A phenylalanine, set in a loop among polar and charged neighbours, was the most distinctive residue of the site studied on the target, a nuclease from Eubacteriales. The binder was an antibody Fv. All structures and binding outcomes described here came from computation, and none from experiment.

The target sequence was: MEIKDNYTRRAIVVNVVDGDTVDVDIDLGYYMIARHRVRLLRVNSPEKFGETRQAGFAAKEFTTNELLGKEVFLVSKKTDSFKRWLGEIYYNKDGELRNISDELLKSGNAIEYMV

The starting design was: VH: QVQLQESGPGLVKPSETLSLTCTVSGGSISARKRLWGWIRQPPGKGLEWIGSIYNLELPKYNPSLKSRVTISVDTSKNQFSLKMNSMTAADTAVYYCARDGDDDDDDDDLDEDLYFAYWGQGTLVTVSS VL: QSALTQPPSVSGAPGQRVAISCTGSSANIGGGYGVHWYQQLPRTAPKLLIYGNRKRPSGVPDRFSGSQSGTSASLVITGLQPEDEADYFCQSWDVRSDSMVFGTGTKVTVL

Here is the predicted structure of the unmutated complex.
Amino acid sequence: MEIKDNYTRRAIVVNVVDGDTVDVDIDLGYYMIARHRVRLLRVNSPEKFGETRQAGFAAKEFTTNELLGKEVFLVSKKTDSFKRWLGEIYYNKDGELRNISDELLKSGNAIEYMV
Amino acid sequence: QVQLQESGPGLVKPSETLSLTCTVSGGSISARKRLWGWIRQPPGKGLEWIGSIYNLELPKYNPSLKSRVTISVDTSKNQFSLKMNSMTAADTAVYYCARDGDDDDDDDDLDEDLYFAYWGQGTLVTVSS
Amino acid sequence: QSALTQPPSVSGAPGQRVAISCTGSSANIGGGYGVHWYQQLPRTAPKLLIYGNRKRPSGVPDRFSGSQSGTSASLVITGLQPEDEADYFCQSWDVRSDSMVFGTGTKVTVL
Repeated sequence: MEIKDNYTRRAIVVNVVDGDTVDVDIDLGYYMIARHRVRLLRVNSPEKFGETRQAGFAAKEFTTNELLGKEVFLVSKKTDSFKRWLGEIYYNKDGELRNISDELLKSGNAIEYMV
Repeated sequence: QVQLQESGPGLVKPSETLSLTCTVSGGSISARKRLWGWIRQPPGKGLEWIGSIYNLELPKYNPSLKSRVTISVDTSKNQFSLKMNSMTAADTAVYYCARDGDDDDDDDDLDEDLYFAYWGQGTLVTVSS
Repeated sequence: QSALTQPPSVSGAPGQRVAISCTGSSANIGGGYGVHWYQQLPRTAPKLLIYGNRKRPSGVPDRFSGSQSGTSASLVITGLQPEDEADYFCQSWDVRSDSMVFGTGTKVTVL
């Protein structure tokens, strides 16, 4: 028997920083909860400053409406810095499993970004 | 106000290990959500990040140095330290310890992160036989 | 990728405007990581001048300003004064190398 860790954890989205960045409470099991900042993979939302300010706030509003307060599945294997993790976030909407990065791209609230 | 002071030897022989300590006053090394770092500057040259520790978690290091660098914390002495093995003449530099700013780390703006607001005065380390 | 690119030097007369560029990549400045600026007077430690692209710490005059666009950032000094003669370094985080990166440094000379 081979036991694998797929790096998937249940989490609750507790804050939306901008269109591509959220804070989550991660269920680590064993009665352990960890709050971390997650940068969404594969997307870059517009800057909330300068000429793109309105689009940046629109992207933040989109992610807020889709995720805030909801139970999600976080897939994360590494950090991008000291203060945040890189990840994919999956959630249920209308009986359908969705990925917020895909939804940001489909809605035009982010452009494709590969780091 | 937080103050930082580097201490350690000013002269190190080639192949030996450098040990530097940063003593923190006017604040606590155990303060939550604080970034502590080591930066060096060879004479007449630019700044080079050595490594940092955030929130007393696992450190991150400059990839070019990480095989020979260790950052550690002694909370009982309010200090954090740098150990660098296998010193060479290229490691001659002024070594600084530093801490991030006092701003709220819970803000919604990532562009305010990962900078150094408080610096020690620096200590010159010369690697010479 | 190991350093952000800055011009080696810029100069201006007192009262004039100078600008210092800081060029990075999509892995640092272009990835939305903040650009920070330090002033280093001769034989002193660096001093934080600008953080978060454009914010000034208490005590930094408003003739210093920062901006960021694309993969580049800029520090502007207006009303140049003799005490502004120093080295200036930009700094950001680079996610590809998982490291903090400094700019190559710019010496500002006041004529």

Residues were numbered sequentially along each chain; binder residues are marked VH or VL. Each mutant was built on the best design so far, termed the template, and compared with it. The starting design could not be placed reliably on the target, so its contacts were unknown.

The first mutant combined VH S to V at position 52, in CDR-H2, with VH D to E at position 107, in CDR-H3. The predicted effect on binding was a reduction. Its placement was also uncertain, and neither mutation could be singled out.

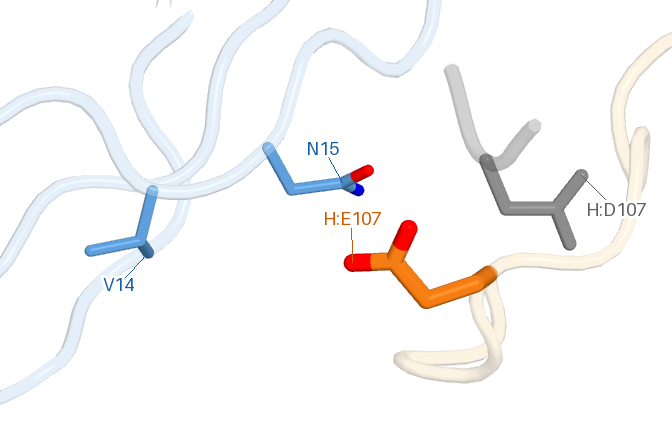
The VH mutation D to E at position 107 is shown with target V14 and N15, the old side chain in gray, the new in orange and target residues in blue. Each close-up shows one of several predicted models, with close polar atoms joined by dashes; the discussion ignores those that don't recur across predictions.

Next came VH D to H at position 108, in the same acidic CDR-H3. For this binder, the mutation was predicted to be roughly neutral. The binding mode stayed unresolved, and the template was kept.

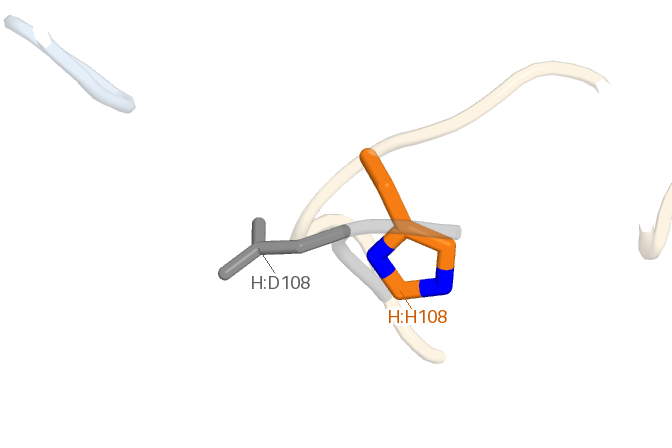
The VH mutation D to H at position 108 is shown, with no target residue near enough to draw.

VH S to Q at position 52 was then tested alone. This change seemed to hurt predicted binding, again without a dependable structure. Both replacements tried here were larger than serine, so space may have been limited.

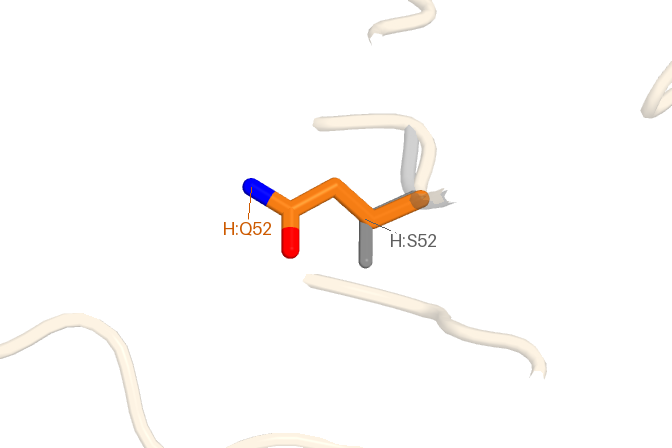
The VH mutation S to Q at position 52 is shown without target residues, none being close.

Another mutant carried VH D to F at position 113, in CDR-H3. It was expected to hold the target more loosely than the template did. An aromatic ring had replaced a charge, but no trustworthy contacts were available to explain the result.

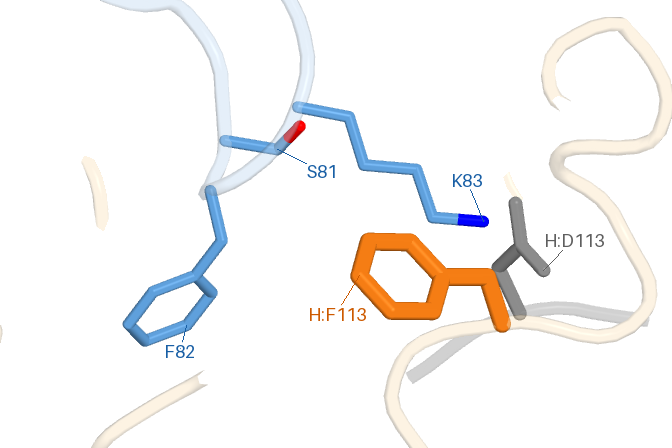
The VH mutation D to F at position 113 is shown with target S81, F82 and K83.

VL S to T at position 26 added a methyl group in CDR-L1. The modelled complex was about as tight as the template's. The threonine only grazed target V115 and was not retained.

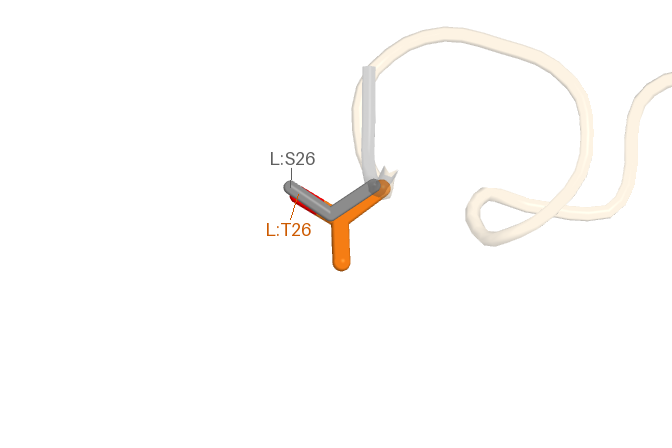
The VL mutation S to T at position 26 is shown, with no target residue in range.

VH L to K at position 35, in CDR-H1, was paired with VH D to A at position 113. The pair hurt predicted binding and left the placement uncertain. Both mutants lacking VH D113 had now fared worse, suggesting a use for its charge, although the lysine could have been responsible here.

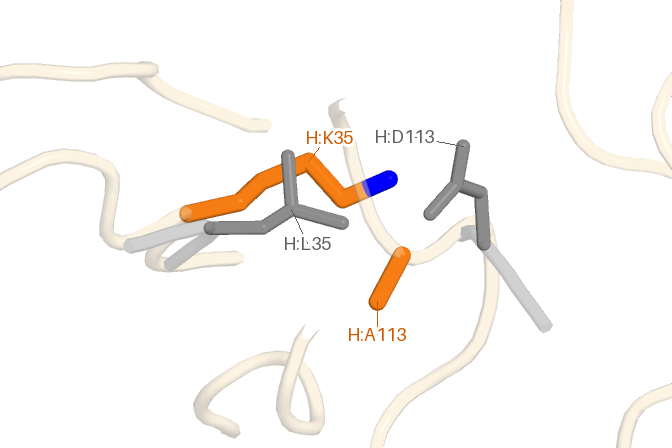
The VH mutations L to K at position 35 and D to A at position 113 are shown without nearby target residues.

VH D to R at position 109 reversed one charge in CDR-H3. Judged against the template, the computed effect was an improvement. The mutant now had a defined placement, with the arginine lying against target F49. Arginine's long, flat-ended side chain suits an aromatic neighbour, and a less acidic loop may also have helped near the target's carboxylates. This mutant became the template.

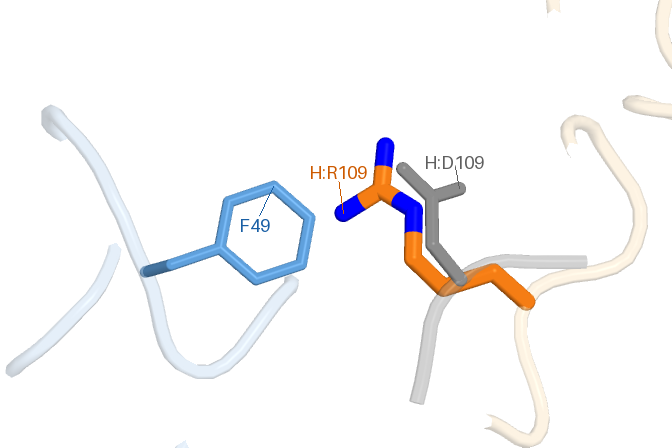
The VH mutation D to R at position 109 is shown with target F49.

VH L to D at position 114 replaced a CDR-H3 leucine that had rested against target F82. For this binder, the mutation was predicted to help binding greatly. The aspartate formed a hydrogen bond with target S81. Elsewhere, the VL S26 backbone bonded to target Y113, and VL Y33 settled against target D80. A directional bond probably fixed the target loop better than the leucine's nonpolar contact had. The mutation was carried forward.

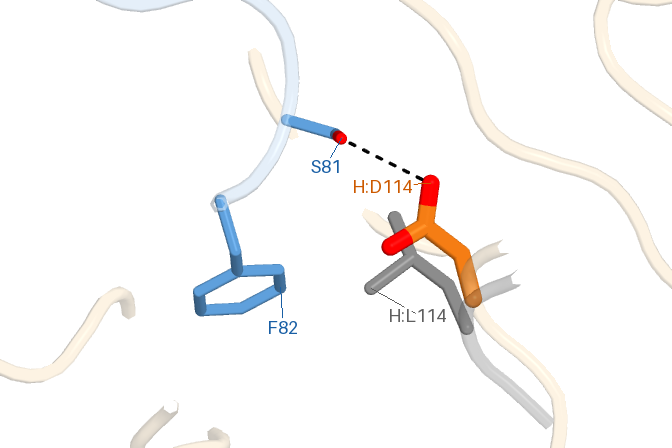
The VH mutation L to D at position 114 is shown with target S81 and F82.

In CDR-L1, VL G to D at position 30 accompanied VL Y to S at position 33. The glycine had brushed target Y113, while the tyrosine had hydrogen-bonded to target R39 and D80 and leaned on the latter. The changes seemed to hurt predicted binding severely. The aspartate found no lasting partner, and the serine just reached target S81. The binder shifted, gaining some contacts but losing others, including the bond from VL S26 to target Y113. Serine was plausibly too short to replace the tyrosine's bonds, though losing the glycine may also have mattered.

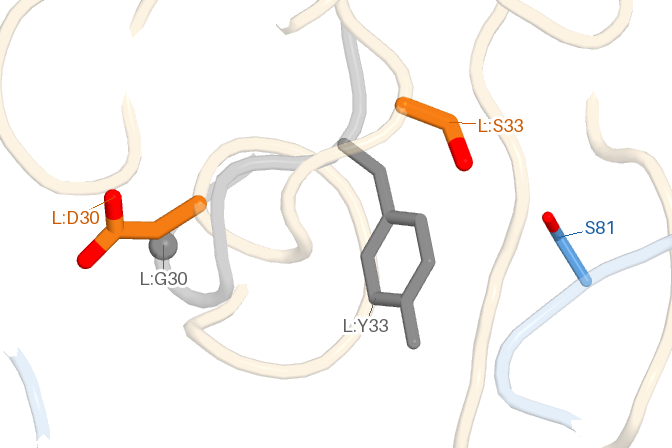
The VL mutations G to D at position 30 and Y to S at position 33 are shown with target S81.

VH K to I at position 60 was combined with VL G to Y at position 31. The lysine had hydrogen-bonded to target T79 and the S81 backbone and lain against S81 and F82; the glycine had lightly touched target R39, N44 and Y113. This mutant was expected to hold the target far more loosely than the template did, and it could no longer be placed with confidence. Isoleucine lacks the lysine's hydrogen-bonding group, and tyrosine may have crowded a close approach, but the effects were not separable.

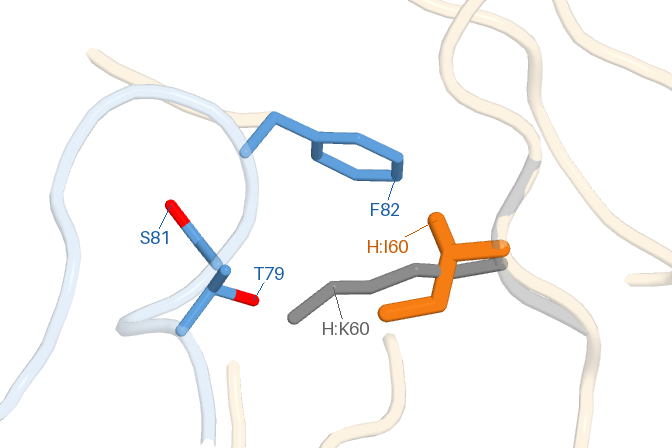
The VH mutation K to I at position 60 is shown on the template's pose with target T79, S81 and F82.

VH P to I at position 59 and VH D to S at position 111 altered two residues without persistent target contacts. The resulting complex was predicted to be tighter than the template's. Neither new residue engaged the target steadily, but VH L58 now met target F82. The benefit may have been indirect, through a freer CDR-H2 backbone or a less negative CDR-H3. Both mutations entered the template.

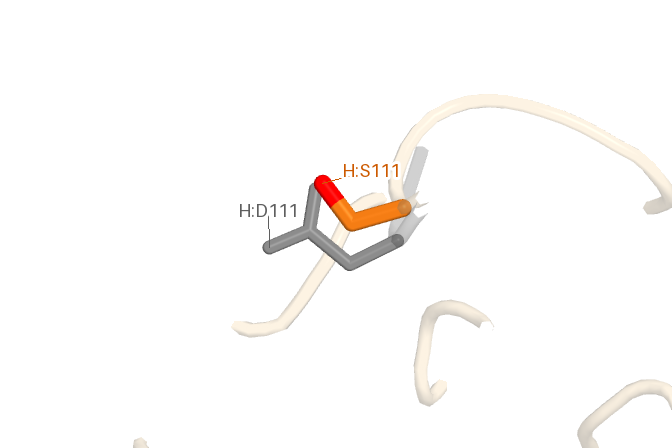
The VH mutation D to S at position 111 is shown, with no target residue close by.

VH L to D at position 58 was tested with VL D to S at position 98, in CDR-L3. The leucine had pressed against target T79 and F82, and the aspartate had skimmed T79 and D80. The pair was strongly detrimental to modelled binding. VH D58 still adjoined target F82, whereas VL S98 had no stable contact. The binder moved and, despite some new contacts, lost the bonds from VH K60 to the target S81 backbone, VH D113 to target K83, and VL Y33 to target R39. A carboxylate beside the phenyl ring was a plausible, though unisolated, cause.

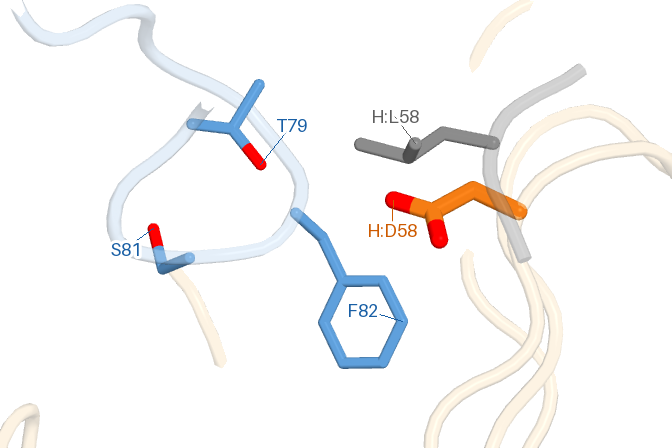
The VH mutation L to D at position 58 is shown with target T79, S81 and F82.

VH L to Y at position 110 was joined by VL Y to Q at position 33. The leucine had lain against target R84, and the tyrosine had retained its contacts with target R39 and D80. The predicted effect on binding was an improvement. VH Y110 hydrogen-bonded to and rested on target E47, while VL Q33 hydrogen-bonded to target D80 and R84. VH W49 reached target F82 and VH D100 formed a salt bridge with target K83, although VH R34 came near that same positive charge. VH K60 left target S81, and VH R109 left target F49. Both new side chains can donate and accept hydrogen bonds, which probably suited this mixed-charge surface. They were adopted together, their shares unknown.

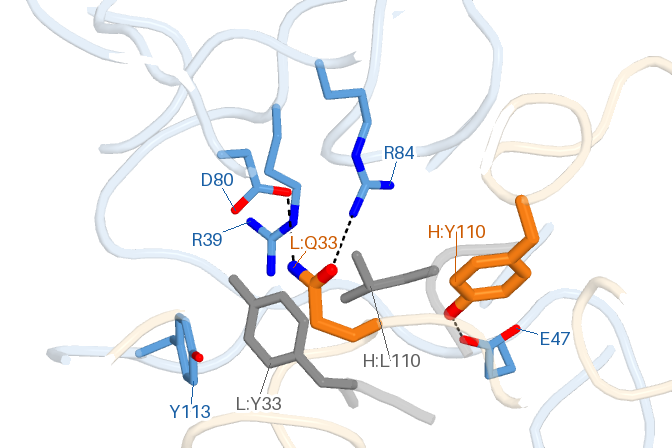
The mutations VH L to Y at position 110 and VL Y to Q at position 33 are shown with target R39, E47, D80, R84 and Y113.

VH R to E at position 109 was combined with VL Q to Y at position 33. In this template, the arginine had formed salt bridges with target D18, D20 and E47, contacted T21, bonded through its backbone to R84 and sat near the like-charged R39. The glutamine had bonded to target D80 and R84. For this binder, the pair was predicted to hinder binding. The glutamate merely brushed target F49, and the tyrosine engaged D80 without bonding to R84. Links from VH D107, D108 and Y110 to target K60, R37 and E47, respectively, disappeared. Repulsion from the acidic cluster was a likely contributor, consistent with arginine's earlier advantage over aspartate, but the VL reversion prevented firm attribution. The template was kept.

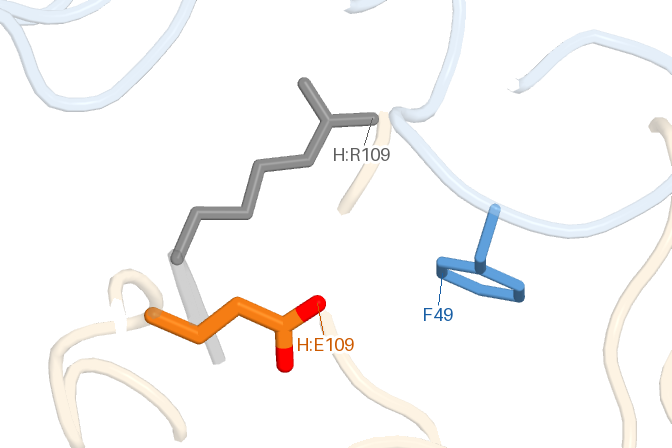
The VH mutation R to E at position 109 is shown with target F49.

The best design overall therefore carried VH I59, R109, Y110, S111 and D114, together with VL Q33. It had a confidently modelled interface and was predicted to bind far better than the starting design.

Its sequence was: VH: QVQLQESGPGLVKPSETLSLTCTVSGGSISARKRLWGWIRQPPGKGLEWIGSIYNLELIKYNPSLKSRVTISVDTSKNQFSLKMNSMTAADTAVYYCARDGDDDDDDDRYSEDDYFAYWGQGTLVTVSS VL: QSALTQPPSVSGAPGQRVAISCTGSSANIGGGQGVHWYQQLPRTAPKLLIYGNRKRPSGVPDRFSGSQSGTSASLVITGLQPEDEADYFCQSWDVRSDSMVFGTGTKVTVL

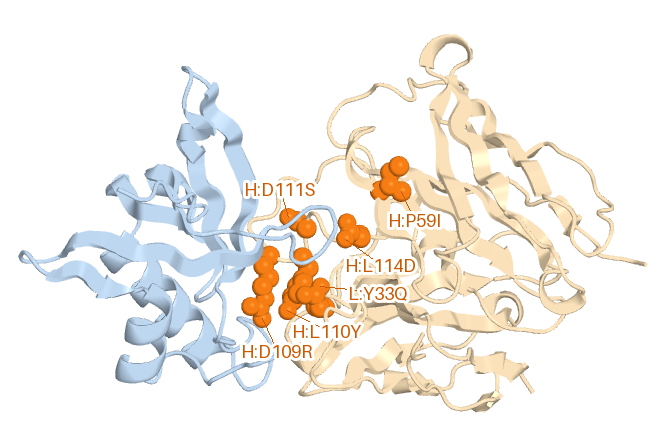
The final complex is shown with the target in pale blue, the binder in pale orange and side chains differing from the start as orange spheres.

Taken together, the predictions favored enclosing target F82 with aromatic and aliphatic side chains, chiefly VH L35, W49, Y54 and L58 and VL W93, with a small serine at VH position 52. The surrounding loop called for polar partners: VH D114 for target S81 and the F82 backbone, VH K60 for target T79, an acid such as VH D100 for target K83, and VL Q33 for target D80 and R84. The target's acidic cluster of D18, D20 and E47 suited arginine at VH position 109, with a hydrogen-bonding tyrosine beside it. Glycines at VL positions 30 and 31 offered their backbones to target N44 and R39. The predictions argued against an acid at VH position 109 and a bulkier residue or lost charge at VH positions 52 and 113, respectively. More tentatively, since the evidence came from paired mutations, they disfavored charging VH L35 or L58, removing VH K60, shortening VL position 33 to serine, or enlarging either CDR-L1 glycine.